# Mutating a minibinder against a Brassicaceae dynein light chain

The site on this Brassicaceae dynein light chain posed a mixed chemical problem. Its strands offered backbone groups in need of hydrogen-bond partners, aromatic and aliphatic side chains lay among them, and a neighbouring helix carried both positive and negative charges.

Target sequence: MNDARRKKSVNGGAPAQTNPDDRRSSLPELEASPPAGKRAVVKSADMKEDMQKEAIDIAITAFEKFGVEKDIAENIKKEFDKKHGATWHCIVGRNFGSYVTHETNHFVYFYLDQKAVLLFKSG

Starting binder, 65 residues: MPKKIRIIFDGDEGDKFAYYKPDGVYSAYFNLEDSDIPFVVVADTKEELEEGIRLLKEEYEKLKQ

Backbone model:
């Protein structure tokens, strides 16, 4: 047996890309890696970088605190309303299409591990 | 106040999403033509909602071609 390998952290990148087809919209990516095992990947943003980091931190906390995605989305939205003024919108999930409009500088779409978080201000 | 539009098609099967809708906001949840994923439109007015639905359908048709 041996060395269950604590999940070697990979730095060579041995991505197990299997059937990847990249059906994606155009995206400039801004990558952020939280330190403790959740991986945050910003897929699209129109938002100041410190606010993006705040969004990721608030989302990490919400995912740790709640198990139901609706409660997670509510928490993220309410924290942002409280800290930055109404009205924020948050959609949490994995496989959905969307059309939204947002105020300039108030939009971020990112993944935490396999979950998408869409957070934006409108109204 | 300038607004920007984002249309996102992401995913490969009809999974779910969660949205806590604020009062006074318009939204529509639907599937298009047996798409593999559901769609959501969020808008501040009914007119924006109807236009968002129309635009989302147009972009989805382009994607299918």

The binder's first and third strands hydrogen-bonded to the target's backbone between Gly97 and His102, while a long binder loop reached the charged helix. No affinities were measured; all structures and outcomes here were computed predictions. Each variant was made from, and compared with, the current lead, initially the starting binder.

## 1. Positions 16 and 56

With tyrosine in place of Lys16 and glutamate in place of Leu56, the predicted interface was far less stable. Lys16 had only grazed the target, whereas Leu56 had rested against the target's Ser98 and Tyr99. The variant could not be placed reliably. Burying a charge at position 56 may have been costly, but neither mutation was tested alone.

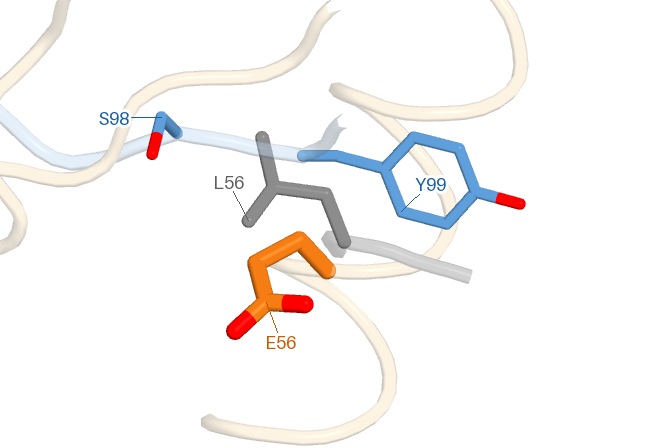
Glutamate (orange) in place of Leu56 (gray), overlaid on the earlier pose, with target Ser98 and Tyr99 (blue). Throughout, dashed lines are the polar contacts of just the one model drawn; some don't hold up in repeat predictions, and the text doesn't count them.

## 2. Positions 6 and 17

In this binder, threonine in place of Arg6 and glutamine in place of Phe17 sharply reduced predicted binding. Arg6 had hydrogen-bonded to the target's Ser44 and His102, and Phe17 had covered the target's Ile91 and Phe96. No dependable pose emerged. Threonine's shorter reach, glutamine's polarity on a nonpolar patch, or both could have been responsible.

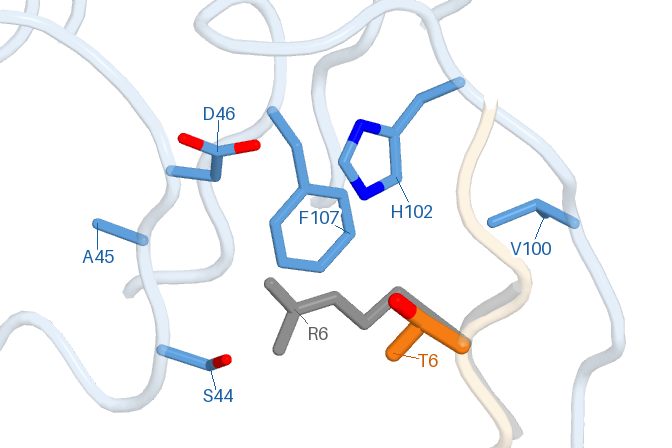
Threonine in place of Arg6, overlaid on the earlier pose, with target Ser44, His102 and Phe107.

## 3. Positions 18 and 55

The variant with isoleucine in place of Ala18 and valine in place of Leu55 was predicted to bind less strongly than the current lead. Ala18 had sat against the target's Glu69 and Lys70, its backbone bonded to target Val92, and Leu55 had touched target Tyr99. The new arrangement was uncertain. Isoleucine might have crowded the helix, or valine fallen short of the tyrosine.

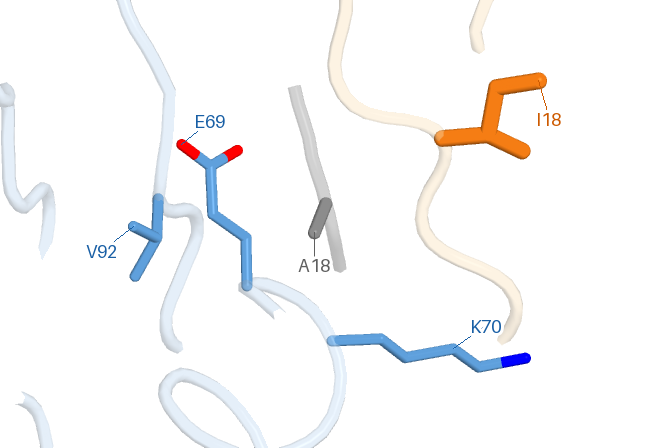
Isoleucine in place of Ala18, overlaid on the earlier pose, with target Glu69, Lys70 and Val92.

## 4. Position 17

With proline in place of Phe17, the modelled interface was more stable, and this variant became the current lead. Proline kept phenylalanine's target partners, Ile91 and Phe96. In the binder, Val40 gained contact with target Ile91, Asp10 lost its backbone bond to target Phe96, and Ile37 left target Asn95. Proline restricts backbone rotation, so it may have steadied the loop while still covering the nonpolar patch.

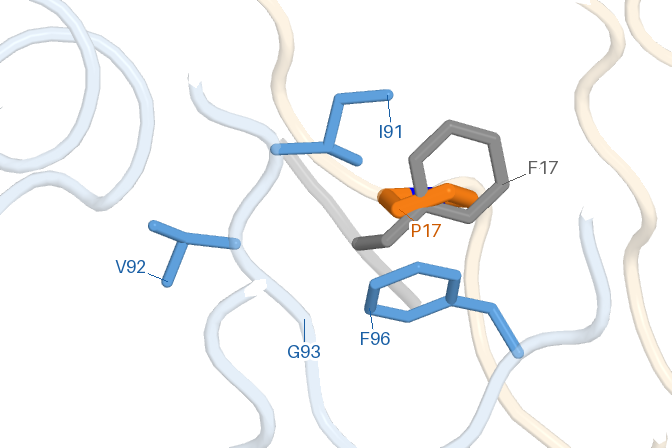
Proline in place of Phe17, with the old binder overlaid on the new pose, near target Ile91 and Phe96.

## 5. Position 20

Glutamate in place of Tyr20 greatly reduced predicted binding. The tyrosine had lain across Glu74, Lys77 and Lys78 of the target helix, and the variant found no convincing pose. Although lysines can pair with an acid, their long hydrocarbon stems probably suited an aromatic ring better, and target Glu74 may have repelled the new charge.

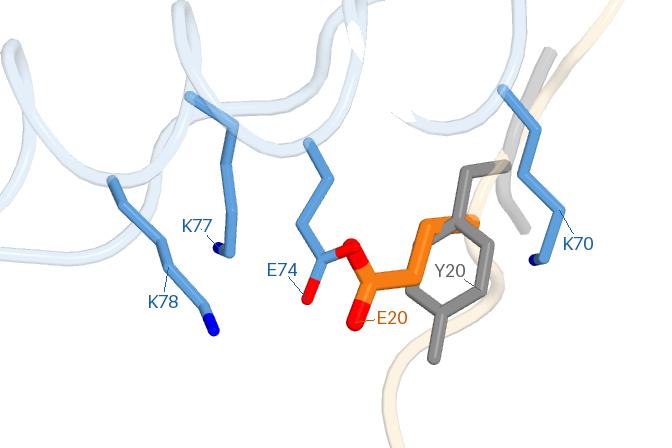
Glutamate in place of Tyr20, with target Lys70, Glu74, Lys77 and Lys78.

## 6. Positions 17 and 40

The variant with isoleucine in place of Pro17 and phenylalanine in place of Val40 was expected to bind far less strongly than the current lead. Both original residues had touched the target's Ile91 and Phe96, and Val40 had also made backbone bonds to target Gly97 and Tyr99. Without a trustworthy pose, a looser loop and crowding by the new ring both remained possible causes.

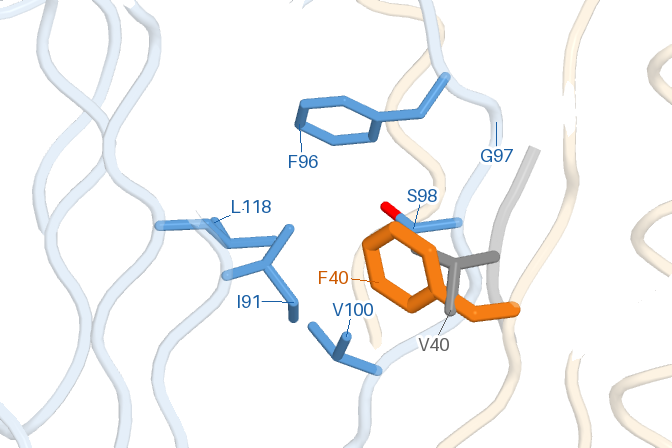
Phenylalanine in place of Val40, with target Ile91, Phe96 and Ser98.

## 7. Position 7

With valine in place of Ile7, the computed interface was much less stable. Valine still touched the target's Tyr99, as isoleucine had, and the binder's Ile8 gained contact with target Phe107. Losing one carbon might have loosened the packing, but the contacts did not explain so large a drop.

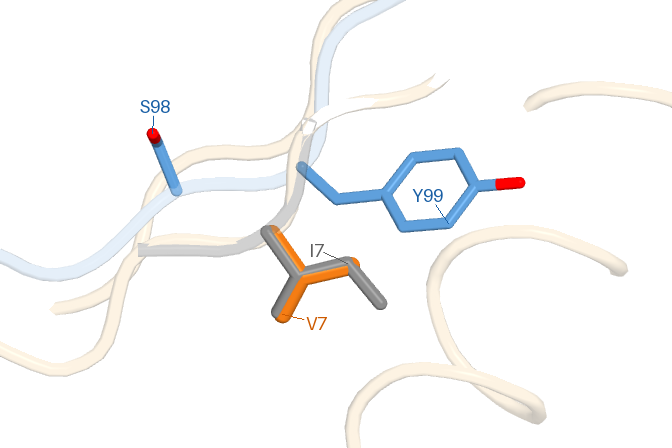
Valine in place of Ile7, with target Ser98 and Tyr99.

## 8. Positions 17 and 34

Together, lysine in place of Pro17 and asparagine in place of Asp34 severely reduced predicted binding. Lysine gave up proline's hold on the target's Ile91 and Phe96 and only brushed its Arg94 and Asn95. Position 34 had no lasting contact in either form.

The binder shifted: its Phe9 reached target Gly97 and its Asp10 bonded to target Asn95, but its Ala18 lost target Glu69, Lys70 and Val92. This pointed toward disruption by the lysine, without isolating it.

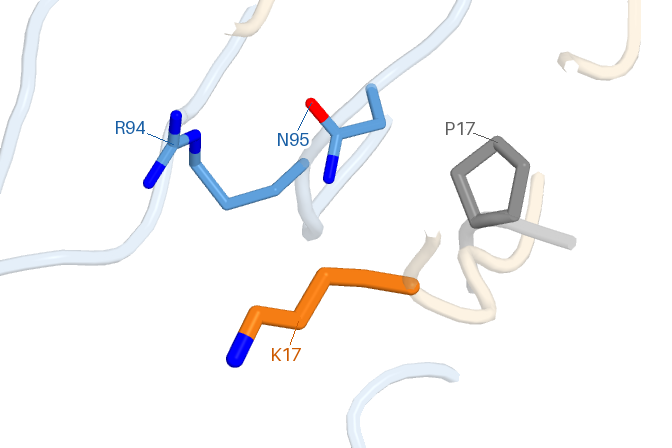
Lysine in place of Pro17, with the old binder overlaid on the new pose, near target Arg94 and Asn95.

## 9. Position 22

The variant with arginine in place of Pro22 was predicted to bind far more weakly than the current lead. Proline had leaned on the target's His89, and the variant's position could not be established. A long, flexible, charged residue probably sacrificed both that compact contact and some loop rigidity.

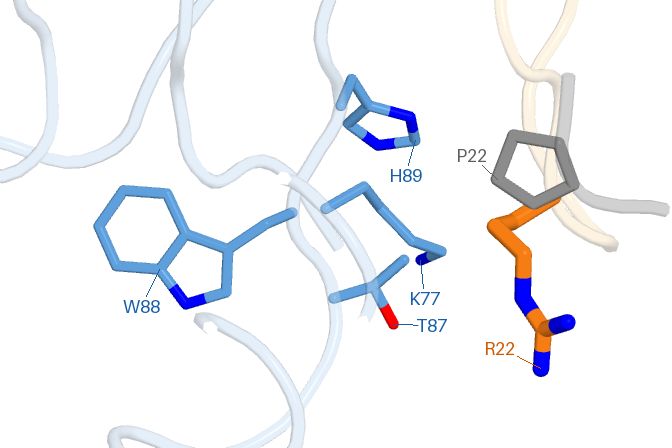
Arginine in place of Pro22, with target Lys77, Thr87, Trp88 and His89.

## 10. Position 20

With leucine in place of Tyr20, the modelled interface was far less stable. No reliable pose showed whether leucine could take over the contacts with the target's Glu74, Lys77 and Lys78. Since both glutamate and leucine fared badly, the helix seemed to favor something particular to tyrosine, perhaps its broad, flat ring.

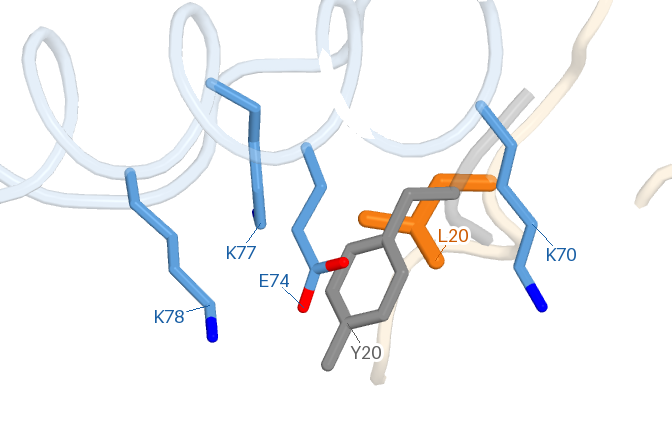
Leucine in place of Tyr20, with target Glu74, Lys77 and Lys78.

## 11. Position 29

In this binder, proline in place of Tyr29 reduced predicted binding. Neither residue made sustained contact with the target, so the effect was probably indirect. Position 29 lay in the binder's second strand, where proline, lacking an amide hydrogen, could have disturbed the sheet supporting the interface.

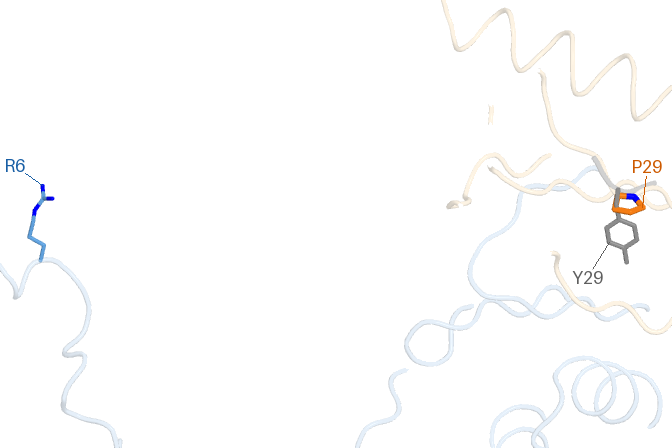
Proline in place of Tyr29, with the target's own Arg6.

## 12. Position 42

The variant with serine in place of Val42 was expected to bind much less strongly than the current lead. Valine had nestled against the target's Val100 and Phe120 while its backbone bonded to target Tyr99. The variant had no credible pose. Small, polar serine presumably covered this hydrophobic spot poorly, and it also favors strands less than valine does.

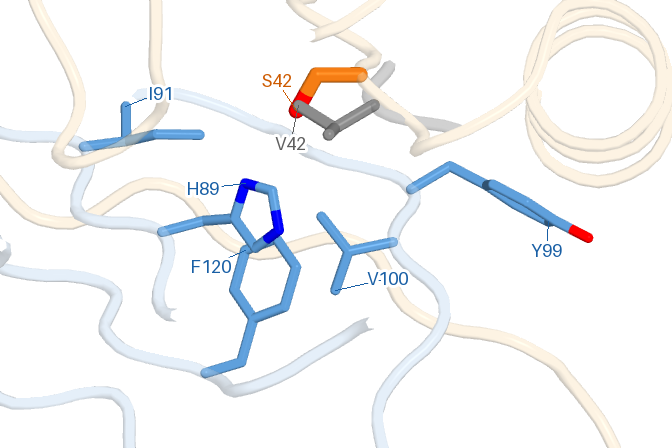
Serine in place of Val42, overlaid on the earlier pose, with target Tyr99, Val100 and Phe120.

## 13. Positions 6 and 20

With isoleucine in place of Arg6 and arginine in place of Tyr20, the predicted interface was far less stable. The complex could not be modelled with confidence. Isoleucine had no way to reproduce Arg6's side-chain hydrogen bonds to target Ser44 and His102, and the ring facing the target helix was gone. Earlier variants suggested that losing Tyr20 could suffice, leaving isoleucine's share unknown.

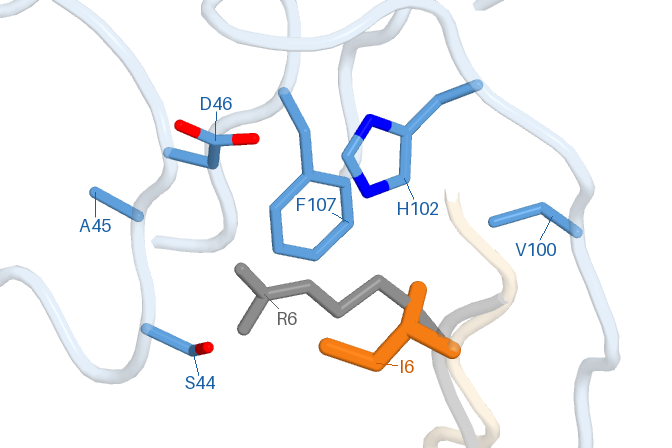
Isoleucine in place of Arg6, with target Ser44, His102 and Phe107.

## 14. Positions 6 and 34

Histidine in place of Arg6 and lysine in place of Asp34 boosted predicted binding, and both were carried forward. Histidine preserved arginine's hydrogen bonds to the target's Ser44 and His102, the backbone bond to its Val100, and contact with its Phe107. Position 34 still had no steady partner.

The binder's Lys3 and Ile8 picked up target Glu103 and Phe107, respectively, while its Val40 left target Ser98 and its Asp44 lost a hydrogen bond to target Ser122. Histidine may have done arginine's job with less flexibility, though the charge reversal could also have contributed.

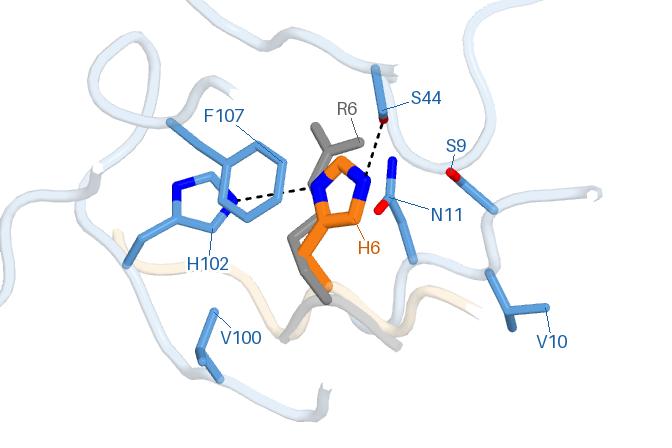
Histidine in place of Arg6, with the old binder overlaid on the new pose, near target Ser44, His102 and Phe107.

## 15. Position 9

The variant with leucine in place of Phe9 was predicted to bind more strongly than the current lead, and replaced it. Neither side chain engaged the target steadily. Nearby, binder Ile8 gained contact with target Gly97, and binder Asp12 gained backbone and side-chain hydrogen bonds to target Asn95. The binder's Lys3 and His6 let go of target Glu103 and His102, respectively. Leucine perhaps acted indirectly, letting the loop settle differently.

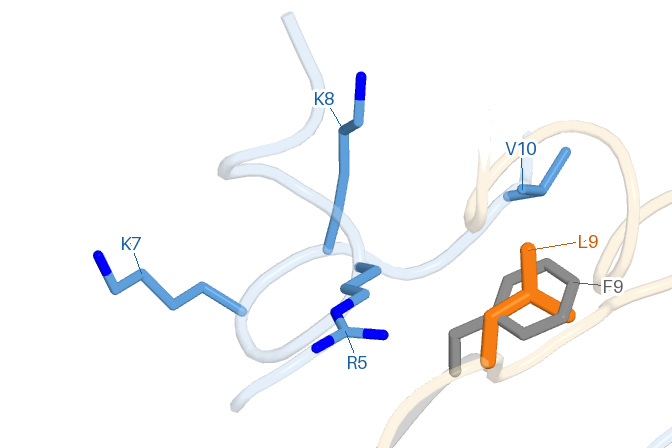
Leucine in place of Phe9, with target Arg5, Lys7, Lys8 and Val10.

## 16. Positions 1 and 2

With proline in place of Met1 and glutamate in place of Pro2, the computed interface was more stable, and both mutations joined the current lead. Position 1 still touched target Glu103, and position 2 kept its backbone hydrogen bonds to target Thr104. Binder Pro22 lost a contact with target Thr87. These contacts neither explained the gain nor singled out either mutation.

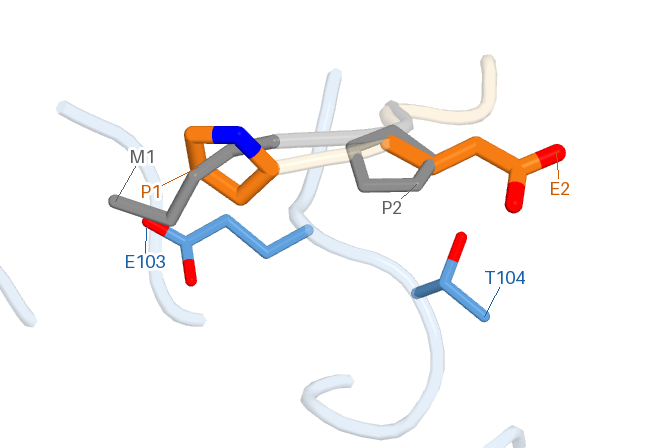
Proline in place of Met1 and glutamate in place of Pro2, with target Glu103 and Thr104.

## 17. Positions 6 and 18

Isoleucine in place of His6 and serine in place of Ala18 greatly reduced predicted binding. Isoleucine kept the backbone bond to target Val100 and added packing there and on target His102, but lost the hydrogen bond to target Ser44. Serine retained alanine's contacts.

The binder picked up contacts with target His89, Ser98 and Leu118, while its Ile8 left target Gly97 and its Asp12 lost the backbone bond to target Asn95. Extra packing apparently did not offset the missing hydrogen bonds, although serine's polarity might also have mattered.

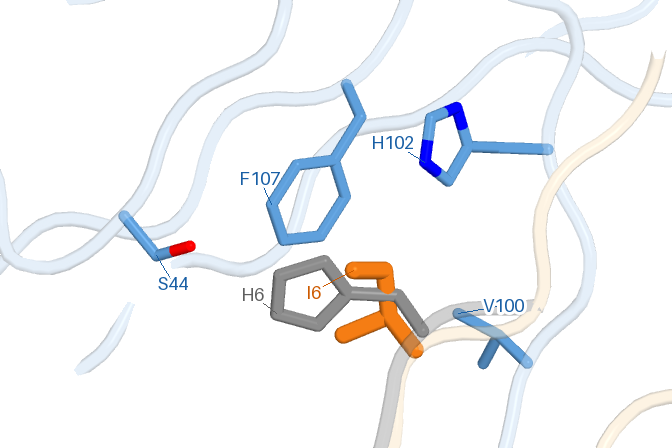
Isoleucine in place of His6, with target Ser44, Val100, His102 and Phe107.

## The resulting design and the target's preferences

Variant 16 was the best overall, with far better predicted binding than the start. It carried Pro1, Glu2, His6, Leu9, Pro17 and Lys34.

Final sequence: PEKKIHIILDGDEGDKPAYYKPDGVYSAYFNLEKSDIPFVVVADTKEELEEGIRLLKEEYEKLKQ

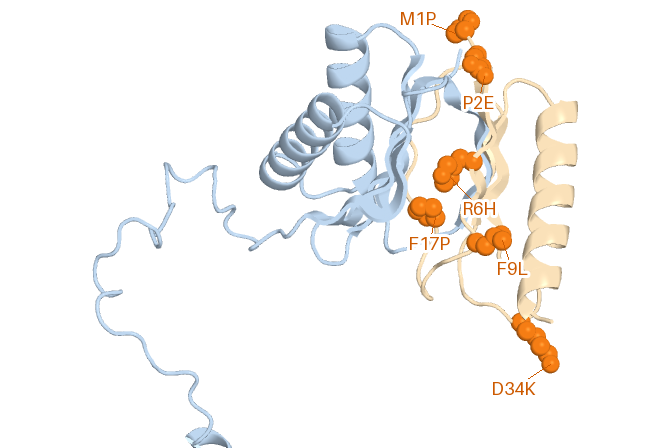
The final complex, with the target pale blue, the binder pale orange and side chains that differ from the start as orange spheres.

The predictions favored a binder whose strands paired with the target's backbone through positions 4, 6, 8, 40 and 42. On those strands they favored isoleucine at 7 against target Tyr99, valine at 42 against target Val100 and Phe120, and, on evidence from paired mutations only, valine at 40 and a side chain at 6 able to hydrogen-bond to target Ser44. In the binder's loop, they favored proline at 17 over target Ile91 and Phe96, tyrosine at 20 across the charged helix, proline at 22 beside target His89, and probably alanine at 18.

They argued against replacing the binder's Tyr20, shortening its Ile7, or introducing serine at 42, arginine at 22 or proline into the second strand. Less certainly, they also disfavored added bulk at binder positions 18 and 40 and polar or charged side chains at 17 and 56.